# Designing a nanobody against acylphosphatase

The target was acylphosphatase from Methanosarcinales.

Target sequence: MKTVQIIVTGRVQGVGFRYFTVRCANDLGLCGWVRNLPDGSVETAIQGQGEKIEEMIRLLKQGPGAANVSGLEIKEIESGSEELSGFAMRF

Starting nanobody, numbered sequentially rather than by an antibody scheme: EVQLVESGGRLVRTGGSLRLSCAASGYTVSFYEHGWFRQAPGKEREVVAAISAVEGTTWYADSVKGRFTISRDNAKNTVYLQMNSLKPEDTAVYYCARMDLIIDNLDLAEKYKYWGQGTQVTVSS

Predicted complex (target, then binder):
């Protein structure tokens, strides 16, 4: 069980990125959340098995067709972090 | 704590082979992009090879293409550089490095924020 926080930069708001993130996470059985940040980036927290998190990172690097991802900043969260349930958009 | 520790550097003869290891700790190696760099005496540090997060797409400097291979072993949390057909020009301190950003542009040293201490490779005539 691993938890990562990811800041996605680029042309990533207003392009369906949050819906894409929720769908991908649900398909992979990952828990967490995704939200837009005021600076135009997208923040997501993702919790689950390491192999599923790897696949999620691959999908976020690509993004939905309308997106242009220029960077991902990934922070792995130490054990003892809050357990997350479901995957939803946050504000 | 993020740490990278290189090992395997030694003296070898021209035409020989050598495998460098970069043991990573404090993070999951497959989540990040990694590069091998080298610095010869009196020269600036240059990128030799790089490997992308997850997919493991590789890139090589022209000077080492066909001779060097970057790879990673996720189970051992280790990145490797296999060096074949070594030449005296390959003599350098070799460094392993990790990038926080996952973007095409693997050859820019300023994009790599975490570095090992280096391992000396010396190729004799």
């Amino acid at each position: 069980m691993k938890t990562v926080q990811i800041i996605v930069t680029g042309r990533v708001q207003g392009v369906g990125f949050r819906y894409f993130t929720v769908r991908c996470a649900n398909d992979l059985g990952l828990c967490g959340w995704v939200r837009n940040l005021p600076d135009g980036s997208v923040e997501t927290a993702i919790q689950g098995q390491g192999e599923k998190i790897e696949e999620m990172i691959r999908l976020l690097k690509q993004g939905p067709g309308a997106a242009n991802v220029s960077g991902l900043e990934i922070k792995e969260i130490e054990s003892g972090s809050e357990e997350l349930s479901g995957f939803a958009m946050r504000f | 704590e993020v740490q990278l520790v290189e090992s395997g550097g030694r003296l070898v003869r021209t035409g020989g082979s050598l495998r460098l290891s970069c043991a990573a700790s404090g993070y999951t190696v497959s989540f990040y992009e990694h590069g091998w760099f080298r610095q010869a005496p009196g020269k600036e540090r240059e990128v030799v090879a790089a490997i992308s997060a997850v997919e493991g797409t590789t890139w090589y400097a022209d000077s080492v293409k066909g001779r060097f291979t970057i790879s990673r072993d996720n189970a051992k949390n280790t990145v490797y550089l296999q060096m074949n057909s070594l030449k005296p020009e390959d003599t350098a301190v070799y460094y392993c490095a990790r990038m926080d950003l996952i973007i095409d542009n693997l050859d820019l040293a300023e994009k790599y924020k975490y570095w090992g201490q280096g391992t000396q490779v010396t190729v004799s005539s």

All structures and binding outcomes here were predicted by computer, and none came from an assay.

## CDR1 and CDR3 at the margins of the site

Step 1 made the binder mutation E33D, shortening a CDR1 glutamate that only grazed target K61. The variant outperformed the starting nanobody in silico and became the working design. D33 made no consistent contact with the target, so the contacts did not explain the gain.

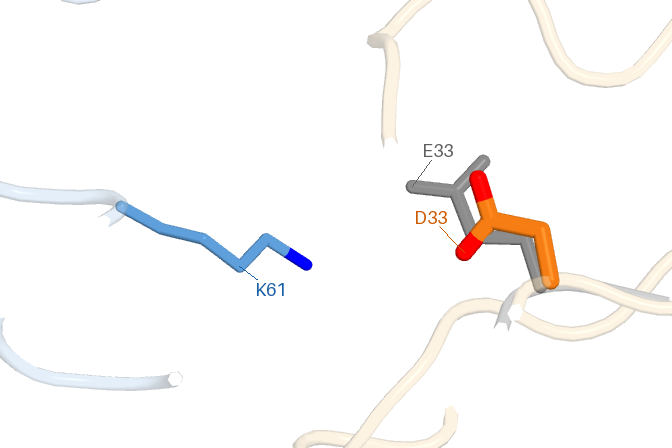
Binder mutation E33D near target K61, with the old side chain in gray, the new one in orange and the target residue in blue. Dashes in these pictures mark polar contacts in a single prediction; the discussion ignores those that don't recur across predictions.

Step 2 tested K111L in CDR3, where the lysine had no lasting contact with the target. Predicted binding was far weaker, and the mutation was dropped. No reliable bound structure emerged. The lysine may have supported the shape of its own loop, although the contacts offered no evidence for this.

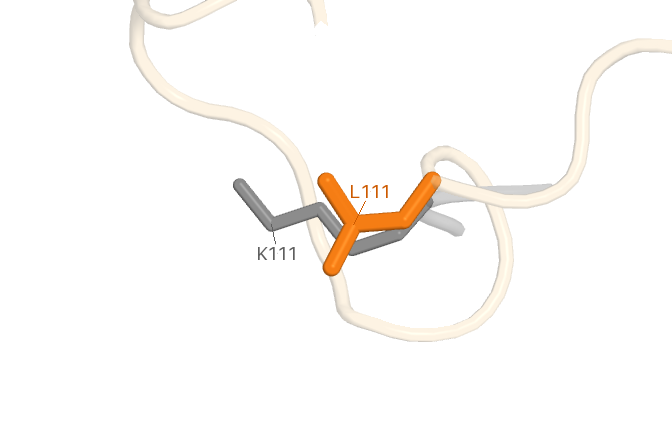
K111L overlaid on the working design's pose, with no target residue near enough to draw.

## CDR2 and CDR1 around the target helix

In step 3, A53G removed the methyl group of a CDR2 alanine whose backbone hydrogen-bonded to target K61. The variant was inferior by the score, so alanine stayed. G53 had no steady partner, and binder E55 no longer rested against target R58, although binder L101 gained contact with target G71. Glycine probably loosened the backbone that had held the hydrogen bond in place.

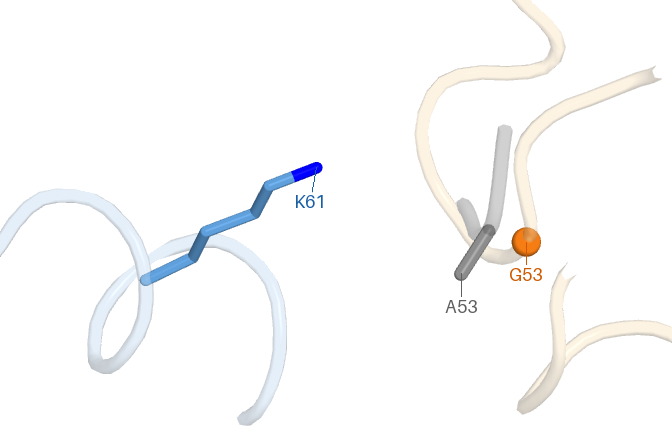
A53G beside target K61.

Step 4 introduced V54R, replacing a valine that nestled against E54, I57 and R58 of the target helix. This variant underperformed by a wide margin in silico and was set aside. It could not be placed on the target with confidence. Arginine was probably too long for the space, and it would have brought a positive charge close to target R58.

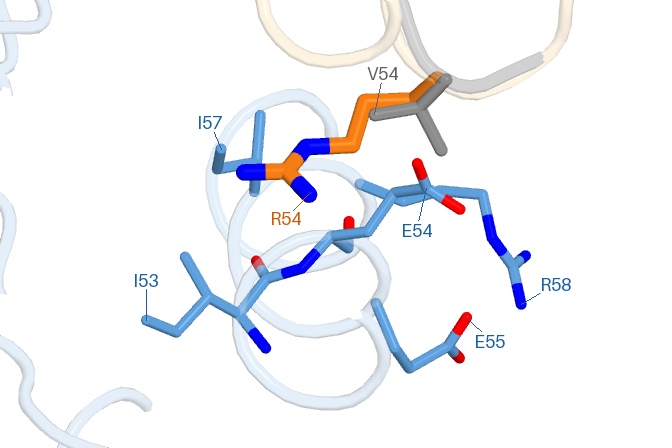
V54R overlaid on the working design's pose, with target I53, E54, E55, I57 and R58.

Step 5, Y27R, changed a CDR1 tyrosine that lightly touched target E76. Predicted binding became much weaker, and tyrosine was retained. The model found no convincing complex, even though arginine might have paired with the nearby glutamate. So slight a contact could hardly account for the loss; perhaps the aromatic ring helped to organize CDR1.

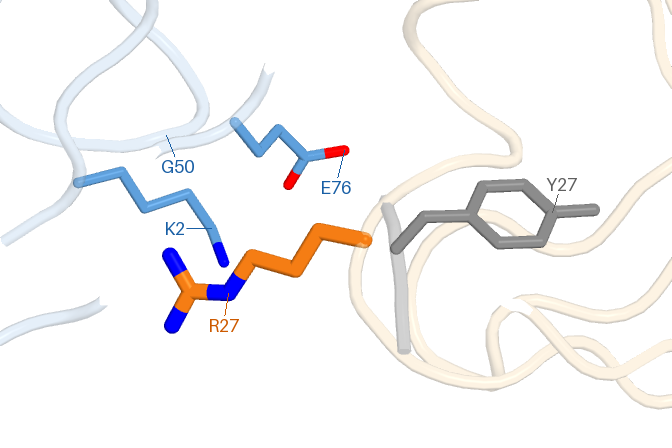
Y27R overlaid on the working design's pose, with target K2, G50 and E76.

Step 6 made E55Q at a CDR2 glutamate that lay against target R58 and formed a salt bridge with target K61. By the score, the variant was far inferior, and it was discarded. Its bound position was uncertain. Glutamine has nearly the shape of glutamate but lacks the charge, which suggested that the negative charge mattered beside these basic residues.

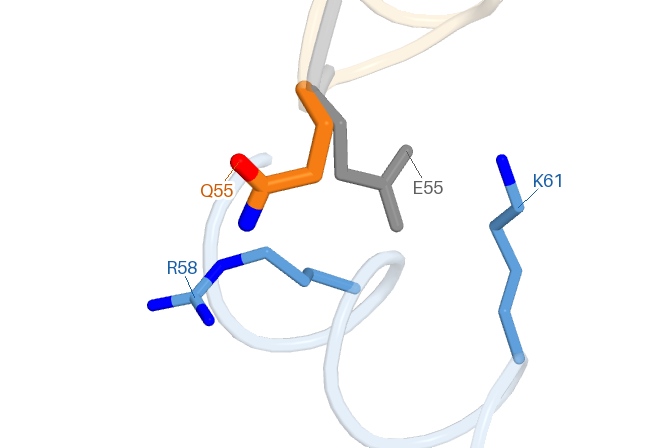
E55Q overlaid on the working design's pose, with target R58 and K61.

## CDR3 beside the target strand

In step 7, I103M replaced an isoleucine that just reached target S70. Predicted binding was stronger, and the working design became E33D+I103M. The methionine brushed both S70 and G71 of the target. Its longer, unbranched side chain may have followed the strand surface more easily, though the contacts remained light.

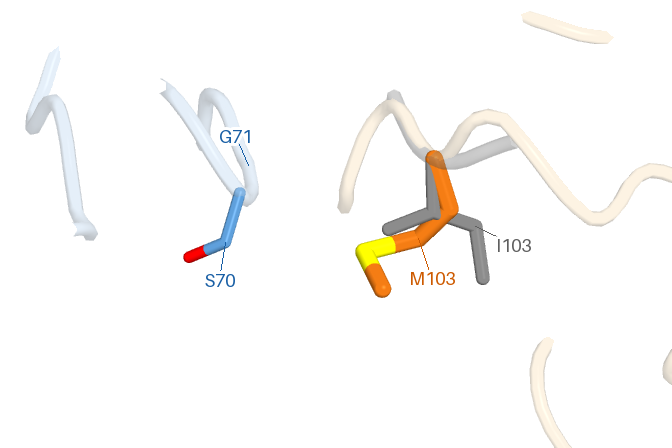
I103M beside target S70 and G71.

## The helix face and its neighboring strands

Step 8 tried V54E at the binder valine seated against target E54, I57 and R58. The variant was far inferior by the score and was not kept. It yielded no dependable pose. Glutamate may have been repelled by target E54, but since both charges had fared poorly here, the simpler inference was a need for a compact, nonpolar side chain against target I57.

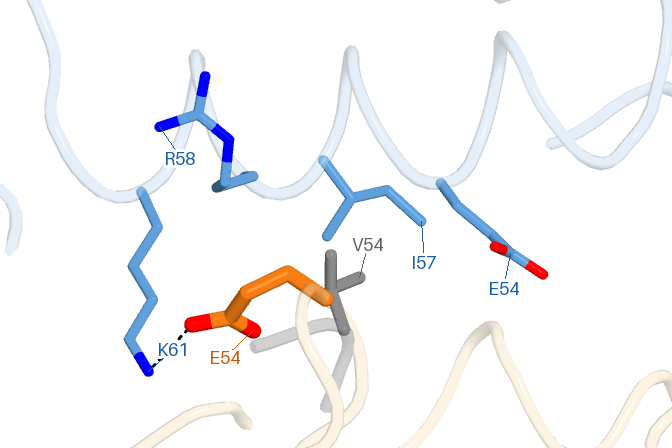
V54E among target E54, I57, R58 and K61.

Step 9, F31Y, added a hydroxyl to the CDR1 ring that sat among target K2, V4, I53, E54, I57 and E76. The variant greatly underperformed in silico, so phenylalanine remained. Y31 formed a hydrogen bond to the backbone of target G50 but lost the packing against target K2 and V4. The hydroxyl probably shifted the ring within a snug pocket, at a cost that the new bond did not repay.

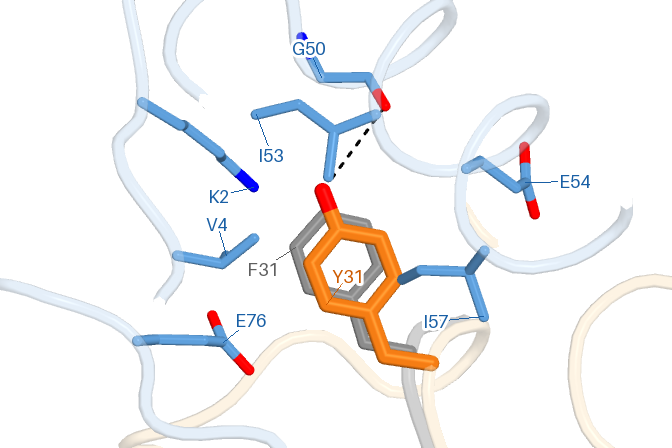
F31Y among target K2, V4, G50, I53, E54, I57 and E76.

Step 10 repeated A53G, now in a binder carrying M103. The alanine backbone still hydrogen-bonded to target K61. This time predicted binding was far weaker, and alanine was again retained. G53 once more lacked any stable contact, consistent with a more flexible loop, but the contacts did not show why the penalty was larger.

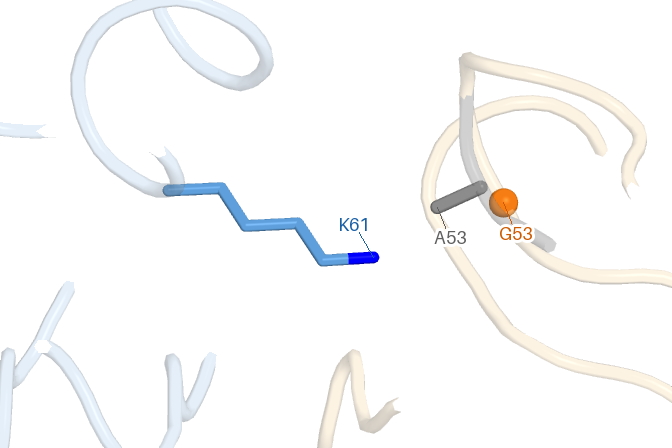
A53G shown with target K61.

In step 11, F31H put histidine in place of the phenylalanine lodged between the target helix (I53, E54, I57) and strands (K2, V4, E76). The result was much inferior by the score and was rejected. No trustworthy complex was obtained. Together with F31Y, this suggested that the pocket favored a fully nonpolar ring over a more polar one, whether larger or smaller.

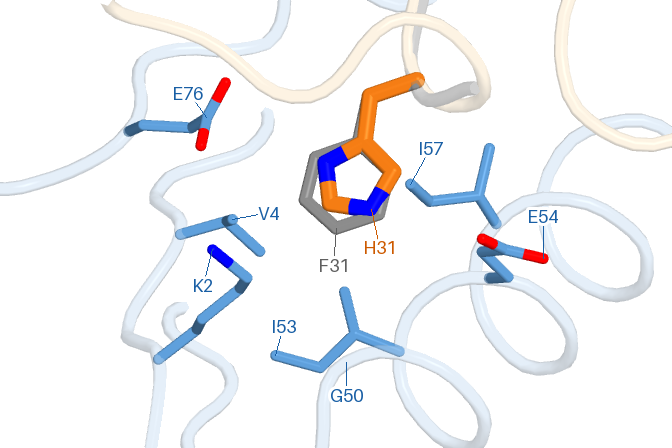
F31H overlaid on the working design's pose, with target K2, V4, G50, I53, E54, I57 and E76.

Step 12 made M103N at the CDR3 methionine that skimmed target S70 and G71. The variant underperformed heavily in silico, and methionine stayed. N103 reached target K61, V69, S70, G71 and L72, but each only faintly. A short, polar amide probably paid a price for shedding water that the nonpolar isoleucine and methionine had avoided.

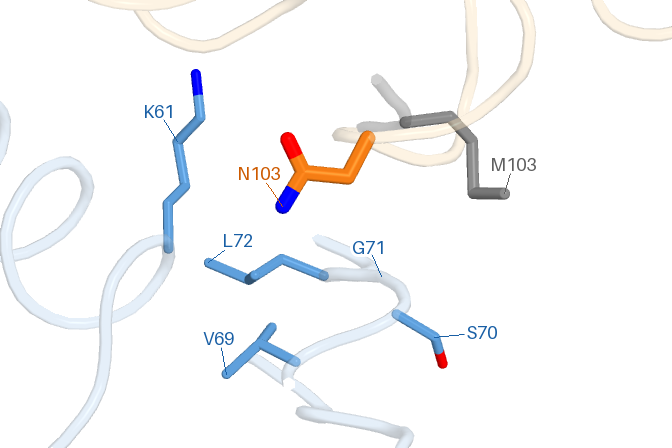
M103N beside target K61, V69, S70, G71 and L72.

Step 13 tested A53E at the alanine whose backbone bonded to target K61. Predicted binding was much weaker, leaving the working design unchanged. The variant had no well-defined pose, and thus no evidence of a salt bridge to that lysine. Glutamate may have crowded the helix or repelled target E54. Alanine seemed to combine small size with a firmer backbone than glycine offered.

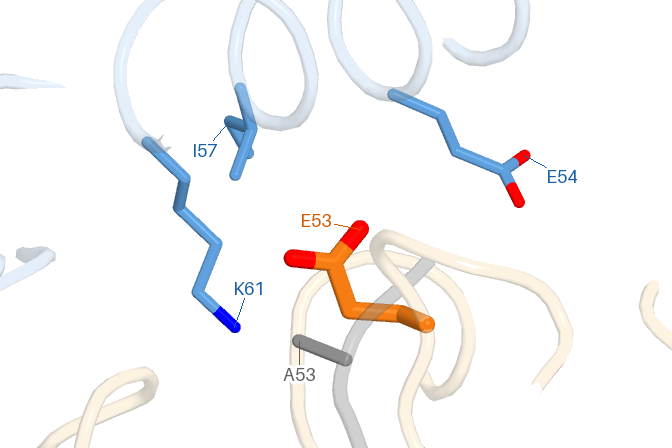
A53E near target E54, I57 and K61.

## CDR3 along the strand edge

In step 14, L101P replaced a leucine lying across target G71, L72 and E73. The variant proved far inferior by the score and was dropped. Its placement on the target was unresolved. Proline restricts the backbone and lacks an amide hydrogen, so it may have bent CDR3 out of the shape needed to follow the strand.

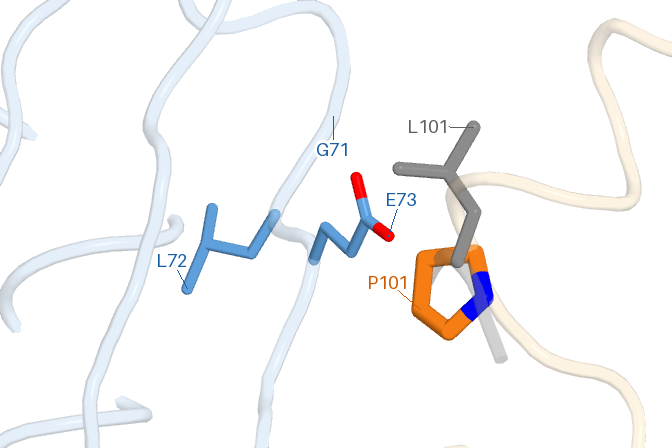
L101P overlaid on the working design's pose, with target G71, L72 and E73.

Step 15 made L101R at the same leucine, still resting on target G71, L72 and E73. Predicted binding was far stronger, and the working design became E33D+L101R+I103M. R101 exchanged the leucine's packing for hydrogen bonds to target T9 and S70. Elsewhere, binder D100 gained a backbone-to-backbone hydrogen bond with target I74, binder Y32 packed against target E76, and binder M103 settled onto target G71. By reaching two hydroxyl-bearing residues, the long arginine probably helped to align CDR3 with the strand.

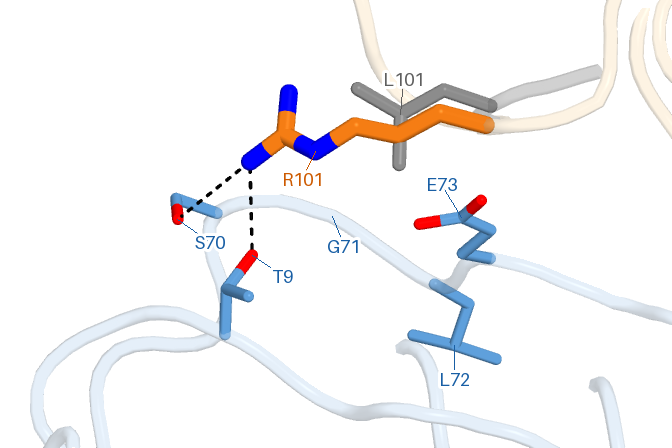
L101R beside target T9, S70, G71, L72 and E73.

Step 16, I102Y, changed an isoleucine that packed against target K61, L72 and I74 and shared a backbone hydrogen bond with target L72. The variant underperformed severely in silico, so isoleucine was kept. Y102 preserved the backbone bond but lost target I74. Binder R101 also lost its bond to target S70, and binder M103 its packing against target K61 and V69. New packing of binder S30 against target E54 and binder R101 against target E73 did not compensate. The bulky ring probably displaced its neighbors in the loop.

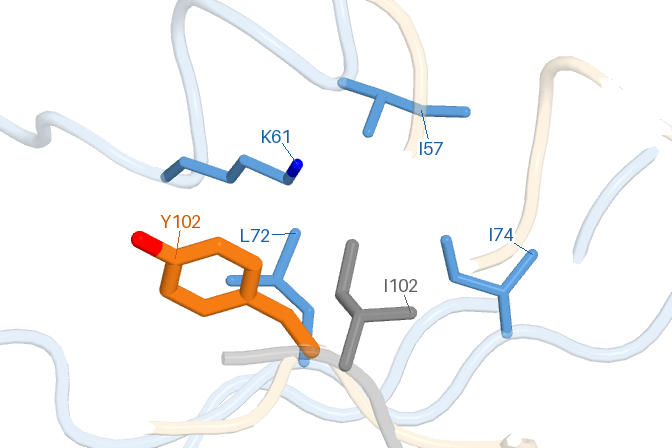
I102Y among target I57, K61, L72 and I74.

## The interface as a whole

The best design was E33D+L101R+I103M. It far outperformed the starting nanobody in silico, and its interface was predicted with confidence.

Final sequence: EVQLVESGGRLVRTGGSLRLSCAASGYTVSFYDHGWFRQAPGKEREVVAAISAVEGTTWYADSVKGRFTISRDNAKNTVYLQMNSLKPEDTAVYYCARMDRIMDNLDLAEKYKYWGQGTQVTVSS

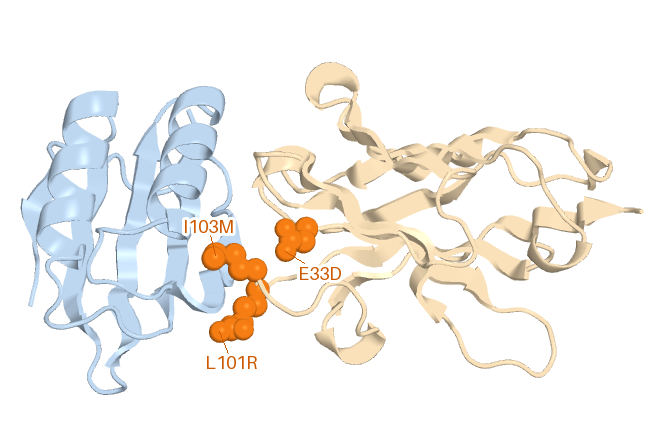
The final complex, with the target in pale blue, the binder in pale orange and the mutated side chains as orange spheres.

Around the target helix, the predictions favored a nonpolar ring at binder position 31, a small alanine at 53, a compact hydrophobic residue at 54 and a negative charge at 55 to pair with target K61. Binder T28, S30 and Y32 supplied hydrogen bonds to the patch formed by target K2, E54 and E76, but were never varied.

Along the strand, they favored backbone pairing through binder D100 and I102, with a long hydrogen-bond donor at 101, an aliphatic side chain at 102 and a flexible, nonpolar one at 103. Aspartate was preferred to glutamate at 33, for no evident reason.

The predictions argued against polar rings at 31, glycine or glutamate at 53, either charge at 54, loss of charge at 55, proline at 101, a bulky aromatic at 102 and a short amide at 103. They also favored keeping binder Y27 and K111, a reminder that a residue with little or no target contact was not necessarily free to change.